# Substitutions in a nanobody against a Sporomusaceae nucleotidyltransferase domain protein

The target is a nucleotidyltransferase domain protein from Sporomusaceae.

Target sequence: MAMDLLKAKDNEHVALAELKKRVQEKTAVAKVVVFGSVARGEATEDSDLDVLILTEEQISYSEETSIFDIAFFVNLEYDTNISVVVVPKEKWESPVWSLLPLHQAIAREGIAV

Starting nanobody, numbered sequentially along the chain: EVQLVESGGGLVQPGGSLTLSCAASGFTVSLYNMAWYRQAPGKKRELVAAIRVGGSKYYMDSVKGRFTISRDNAKNSVYLQMNSLRAEDTAVYYCARVALLSARIASWGQGTLVTVSS

In silico complex, binder last:
Amino acid sequence: MAMDLLKAKDNEHVALAELKKRVQEKTAVAKVVVFGSVARGEATEDSDLDVLILTEEQISYSEETSIFDIAFFVNLEYDTNISVVVVPKEKWESPVWSLLPLHQAIAREGIAV
Amino acid sequence: EVQLVESGGGLVQPGGSLTLSCAASGFTVSLYNMAWYRQAPGKKRELVAAIRVGGSKYYMDSVKGRFTISRDNAKNSVYLQMNSLRAEDTAVYYCARVALLSARIASWGQGTLVTVSS
């Protein structure tokens, strides 16, 4: 599992697993990808843990809100600073989105978990 | 000055109930995410329940269905209703204000002791 390649704190590994589990209970998840300084191996103690969540389908505002609530409560429970970006897979894979700097950065450095 | 003052703790038998109150001053409770934590003897302080500005609530599995967090904006207070208490719930309970823009705790109360003993 690519989680073993991720150089993250012990509590962050546990929090990522719990985040993925709880989000999967709310909606169909295509992929969970860590990006940013943690994925690049450049994180400091104050770095956020940046996470892209790709959903299989477009999701409602209520479903999206639930995902952000889950991330917040996981952060409280595990003393982490996970920051989530939620995007439907179809939108993420579209030509317009593939041109965005964030998309290109995640394609280069993202670690699927 | 921000202050959080907990009250309502005490000695109760297993199966009993208590209501903890957290009176806040120096800020408006409804504008912040708020939480209850507890610390049992010899253990780390742990999350019990949280309420977000938008009203979403979270409970740890061991208290879910027994505890209820709530907020009274008119009294600028947060509550923890604790039912079906067990010996394992014995701890000092702390009210906490969560920082804006993160899940870090910005302010702690002084705590109120709950003892569940036959």

Every structure here, and every verdict on binding, is computed rather than measured.

## Round 1: V53A, S56P and A103P

Q: What happens when the binder takes V53A and S56P in CDR2, with A103P in CDR3?

A: Predicted affinity is about unchanged, and the starting design remains the baseline. Binder S56 hydrogen-bonds to target D69 and packs against F73; proline, lacking a hydroxyl, only rests against D69. Binder P103 keeps alanine's contact with target N75 but trades F72 and L76 for N81. Position 53 makes no lasting contact either way.

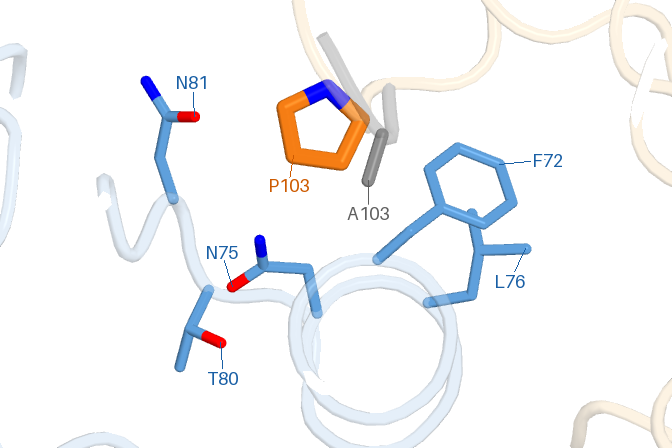
A103P is shown with the old side chain in gray, the new one in orange, and target F72, N75, L76 and N81 in blue. These views use one predicted model apiece and draw its polar contacts as dashes; the text counts only contacts that most of the models share.

## Round 2: N33H and R52F

Q: How does the binder fare with two new rings, N33H in CDR1 and R52F in CDR2?

A: It ranks far lower, with no reliable model of the complex. In the baseline, binder N33 touches target F72, while binder R52 forms a salt bridge with target D69 and lies against F72 and F73. Phenylalanine cannot form that bridge, though either substitution could be responsible.

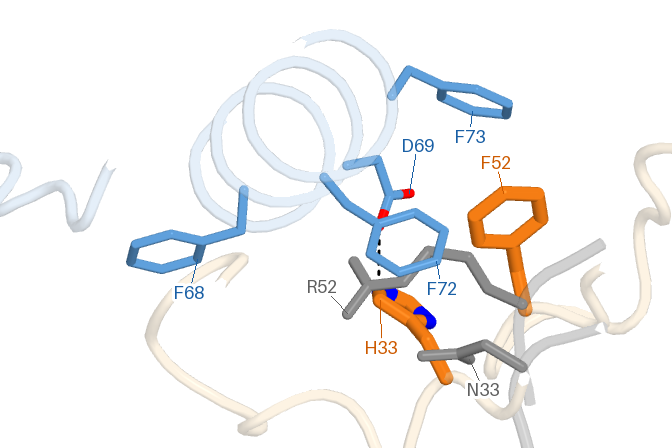
R52F and N33H are shown with target D69, F72 and F73.

## Round 3: R52F and V98L

Q: What if R52F is paired with V98L in CDR3?

A: Predicted affinity falls sharply. Binder V98 sits against target F72 and L76, and leucine adds hydrophobic bulk there. The variant cannot be placed with confidence, so contacts do not reveal the cause.

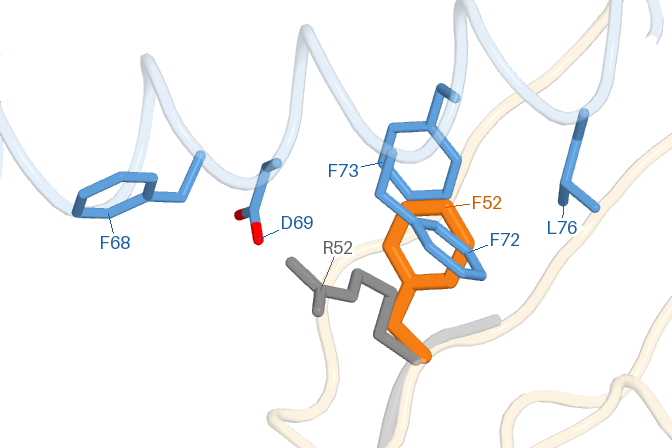
R52F is overlaid on the baseline pose near target D69, F72 and F73.

## Round 4: N33D, R52L and S102T

Q: What do N33D, R52L and the CDR3 substitution S102T do together?

A: They give a large predicted loss and an uncertain pose. Binder S102 only grazes target F72 and N81. The other substitutions add a negative charge and remove a positive one, which may suit the area around the target's acidic D69 poorly.

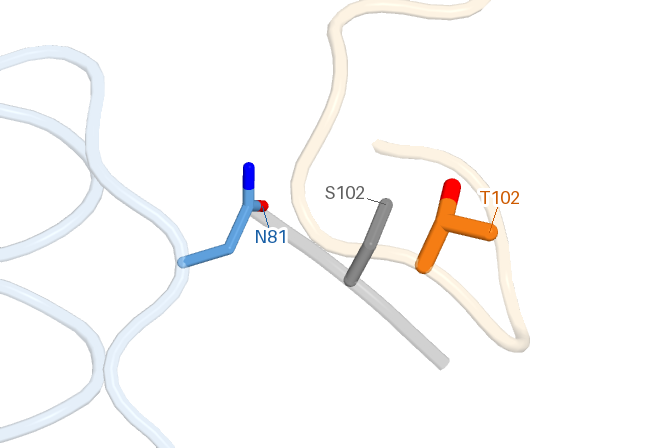
S102T is overlaid on the baseline pose beside target N81.

## Round 5: Y58M, A99D and R104K

Q: What follows from Y58M in CDR2, with A99D and R104K in CDR3?

A: The set is predicted to strengthen binding and becomes the baseline. Binder Y58 hydrogen-bonds to target R22 and E77 and packs against R22 and F73; methionine keeps only the F73 contact. Binder position 99 has no stable contact, and 104 shifts from brushing target D46 and N81 to brushing D79 and N81.

A flexible, nonpolar methionine may fit the target's F73 ring well, but the contacts alone do not explain the gain, and no substitution is tested separately.

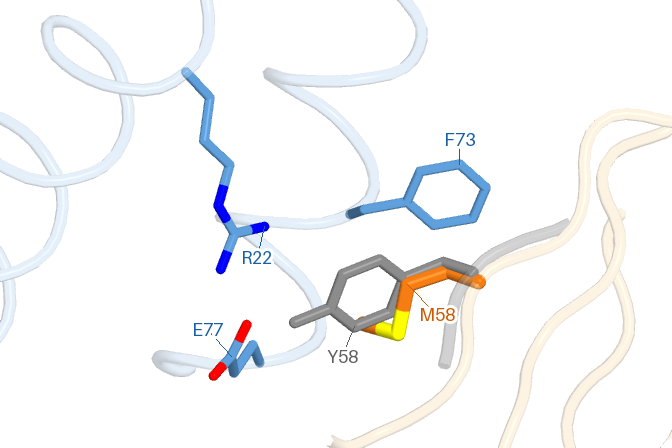
Y58M is shown with target R22, F73 and E77.

## Round 6: N33Y, K57R and K104R

Q: How does this baseline respond to N33Y, K57R and K104R?

A: Predicted affinity drops steeply, and no dependable pose emerges. Binder K57, in CDR2, only skims target F73, K104 is similarly peripheral, and arginine preserves both charges. The bulky tyrosine beside target F72 is therefore the likeliest cause, though unproven.

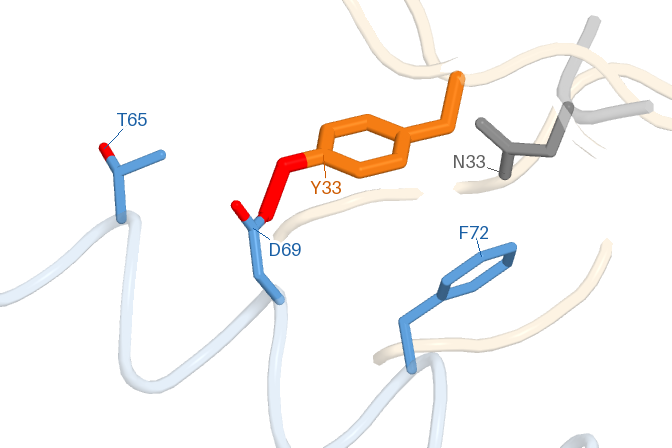
N33Y is shown with target T65, D69 and F72.

## Round 7: R52F, S56G and K104R

Q: What is the effect of R52F alongside S56G and K104R?

A: The calculation strongly disfavors them and leaves the pose unresolved. Binder R52 and S56 both make polar bonds to target D69. Neither replacement has a side chain that can do so, which may leave the carboxylate short of partners.

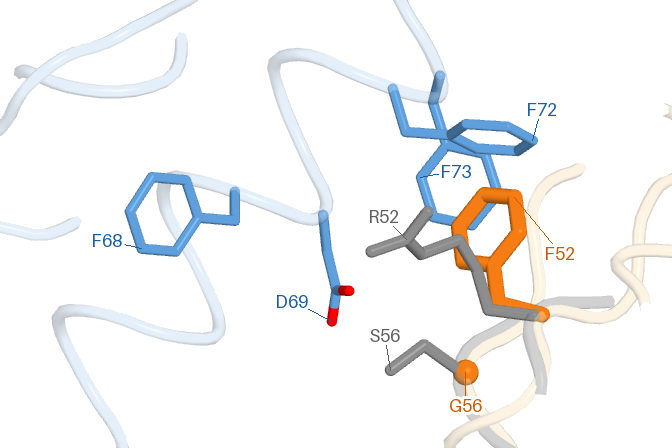
R52F and S56G are overlaid on the baseline pose with target D69, F72 and F73.

## Round 8: A35G, R52K and K104S

Q: What happens with the charge-preserving R52K, plus A35G in CDR1 and K104S?

A: The variant ranks far lower and has no trustworthy pose. Lysine lacks arginine's flat guanidinium group, which may matter against target F72 and F73. Binder A35 lightly touches target L76, and glycine there could also loosen the nanobody's fold.

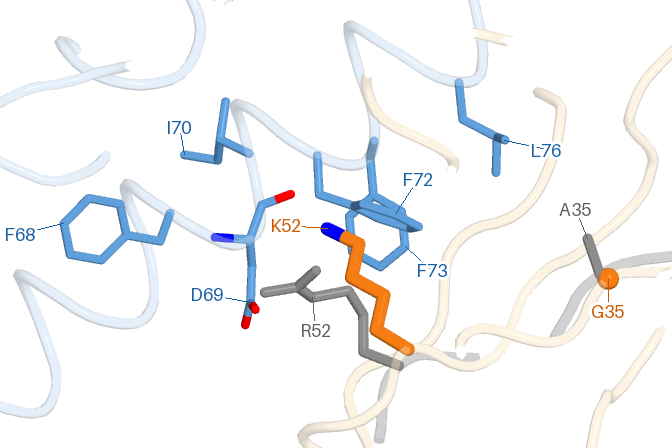
R52K and A35G are overlaid on the baseline pose with target D69, F72, F73 and L76.

## Round 9: R52L, M58Y and S102T

Q: Where do R52L, S102T and the reversion M58Y leave the binder?

A: They are predicted to weaken binding. Binder L52 packs against target D69, F72 and F73 without a salt bridge. Y58 keeps target F73 and regains its hydrogen bond to E77, while binder framework residue M60 loses contact with E77. T102 merely brushes target F72. The regained bond apparently does not offset the other changes.

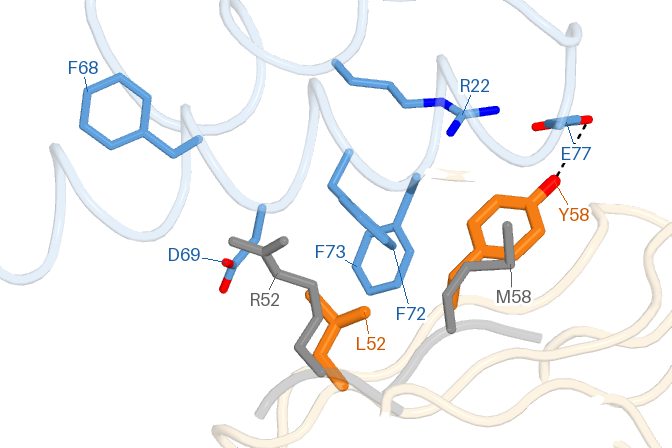
R52L and M58Y are shown with target D69, F72, F73 and E77.

## Round 10: R52V, K57G and V98L

Q: How do R52V, K57G and V98L compare with the baseline?

A: They bring a large predicted loss, with no clear placement on the target. Valine at binder position 52 cannot pair with target D69 and may be too short to cover F72 and F73. Glycine at 57 might also make CDR2 too mobile.

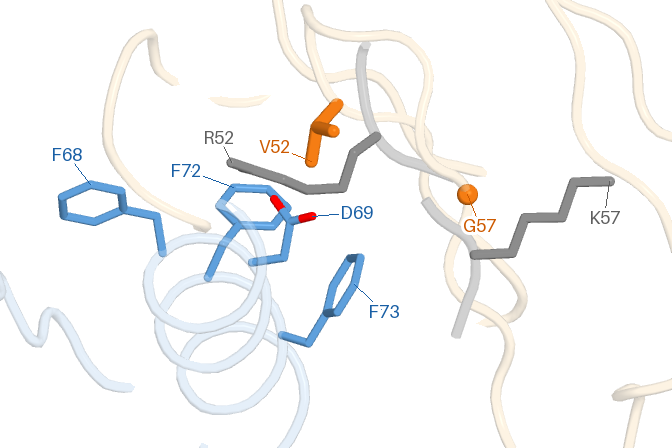
R52V and K57G are shown with target D69, F72 and F73.

## Round 11: N33Y, R52F and V98L

Q: What comes of combining N33Y, R52F and V98L?

A: Predicted affinity falls far below the baseline's. All three binder positions touch target F72 beforehand, so crowding around that ring is plausible, but the variant's pose is too uncertain to confirm it.

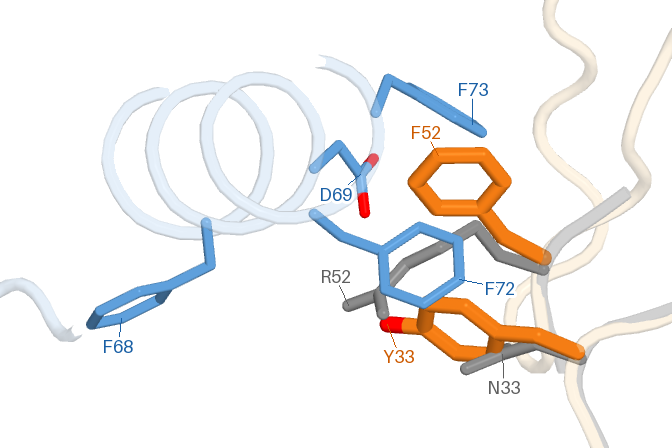
R52F and N33Y are overlaid on the baseline pose with target D69, F72 and F73.

## Round 12: K57T, A103E and I105M

Q: What about K57T with the CDR3 substitutions A103E and I105M?

A: The set is heavily disfavored by the calculation and yields no reliable complex. Binder A103 nestles against target N75 and L76, whereas K57 and I105 make only glancing contact. A long, charged glutamate may be hard to accommodate beside the target's leucine.

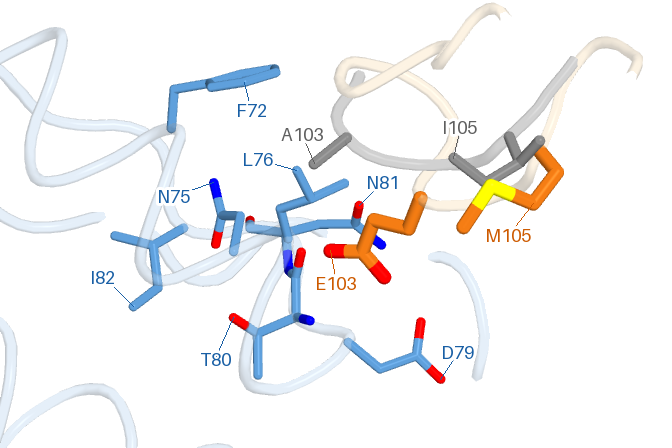
A103E and I105M are overlaid on the baseline pose with target N75, L76 and D79.

## Round 13: S56N, K57S and M58F

Q: How do the adjacent CDR2 substitutions S56N, K57S and M58F fare?

A: The design ranks lower. Binder N56 keeps the hydrogen bond to target D69, and F58 spreads across D69, F72 and F73. Binder positions 52, 56 and 57 lose touch with target F73, while binder L47 and M60 gain it and A50 reaches target F72. The new ring may rearrange the packing without improving it.

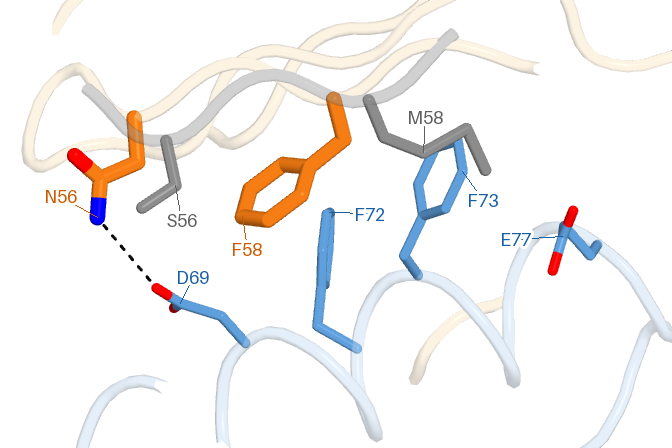
M58F and S56N are shown with target D69, F72, F73 and E77.

## Round 14: N33W, R52I and M58S

Q: What results from N33W, R52I and M58S?

A: Binding is predicted to weaken greatly, and the pose is indeterminate. Tryptophan may crowd target F72, isoleucine cannot bridge to D69, and serine offers F73 little nonpolar surface. Any of these could contribute.

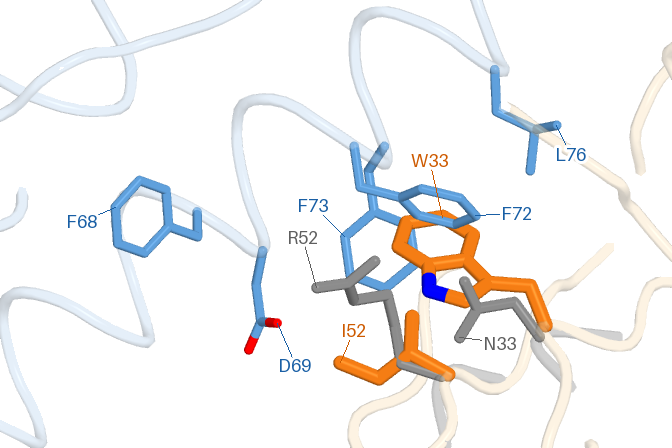
R52I and N33W are overlaid on the baseline pose with target D69, F72 and F73.

## Round 15: A35G, S56I and S102D

Q: How does the calculation treat A35G, S56I and S102D?

A: They rank far lower, without a convincing pose. Binder A35 and S102 hardly reach the target, so suspicion falls on S56I, which replaces a hydroxyl bonded to target D69 with a branched hydrocarbon. The other two are not ruled out.

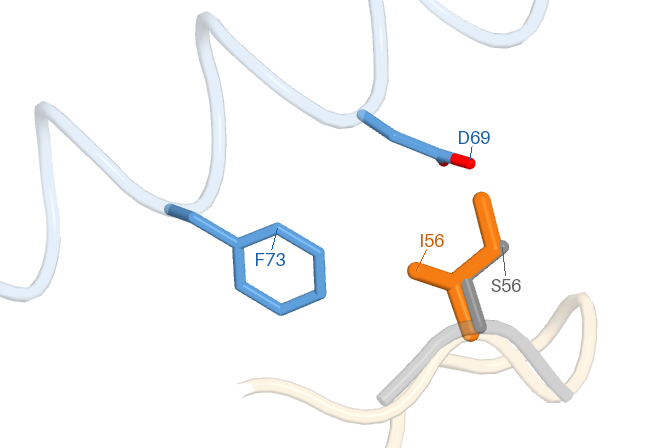
S56I is overlaid on the baseline pose with target D69 and F73.

## Round 16: R52F and G54S

Q: What happens when R52F comes with G54S, also in CDR2?

A: Predicted affinity rises, and both substitutions enter the baseline. Binder F52 gives up the salt bridge but packs against target D69, F72 and F73. S54 hydrogen-bonds to target D69, where glycine had no lasting contact. Binder L47 gains target F73 and binder M58 gains target D69 and I70, while binder N33 and S56 lose their packing against F72 and F73, respectively.

Every earlier R52F variant is a large predicted loss, and all lack S54. Serine may take over arginine's polar role, freeing position 52 for aromatic packing, although those variants also differ elsewhere.

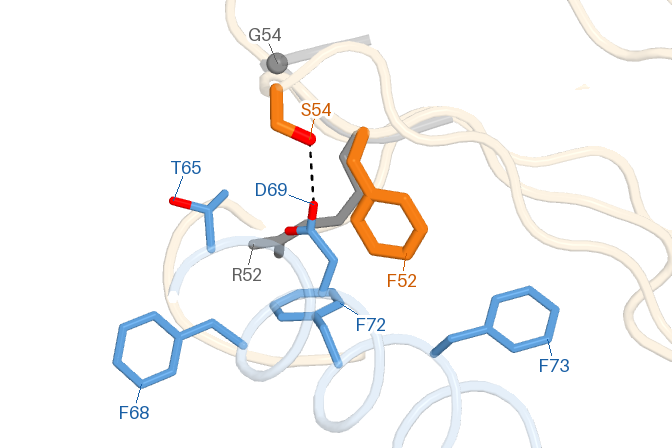
R52F and G54S are shown with target D69, F72 and F73.

## Round 17: L31S, K57A and V98L

Q: What do L31S in CDR1, K57A and V98L do to this baseline?

A: They give a predicted gain and are carried forward. Binder positions 31 and 57 make no stable contact before or after, and L98 meets target F72 and L76 as valine does. Binder N33 regains target F72, while binder L47 loses target E77 and binder K104 loses a salt bridge to target D79.

Leucine may fill the hydrophobic patch better, but it cannot be credited alone. F52 and L98 rank far lower in round 3, so their surroundings appear to matter.

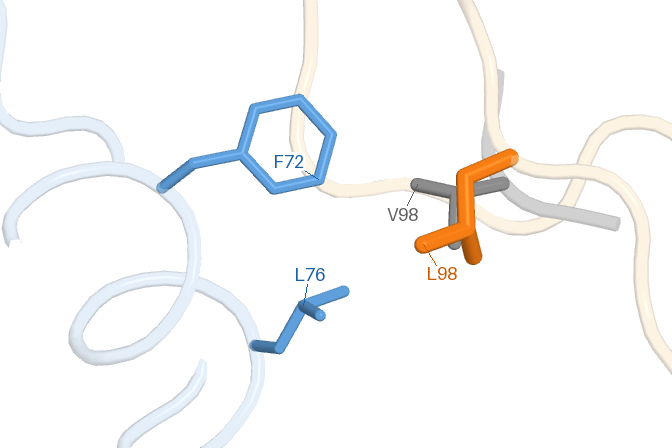
V98L is shown with target F72 and L76.

## The final design

The round 17 design is the best overall, ranking far higher than the start with a confidently predicted interface. It carries L31S, R52F, G54S, K57A, Y58M, V98L, A99D and R104K.

Final sequence: EVQLVESGGGLVQPGGSLTLSCAASGFTVSSYNMAWYRQAPGKKRELVAAIFVSGSAMYMDSVKGRFTISRDNAKNSVYLQMNSLRAEDTAVYYCARLDLLSAKIASWGQGTLVTVSS

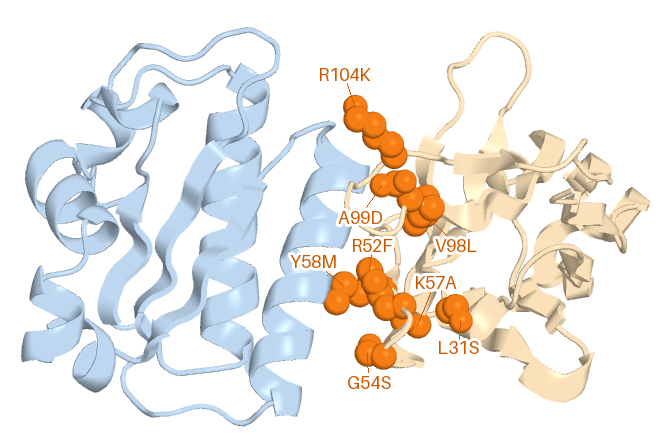
The final complex is shown with the target in pale blue, the binder in pale orange and the substituted side chains as orange spheres.

## What this target wants from a binder

The predictions favor nonpolar cover for target F72, F73 and L76. The binder supplies an aromatic F52, a flexible M58, an aliphatic L98 and a small A103, supported by L47, A50 and M60. They also favor polar partners for target D69: binder S56 with R52 or, ranking higher, the hydroxyls of S54 and S56 beside F52.

The calculation disfavors every variant that replaces binder R52 without adding S54, and every one that replaces N33. Sets with glycine at 35, glutamate at 103, glycine or isoleucine at 56, or a ring in place of M58 also rank lower. Because the substitutions come in groups, these preferences are safest read as applying to combinations.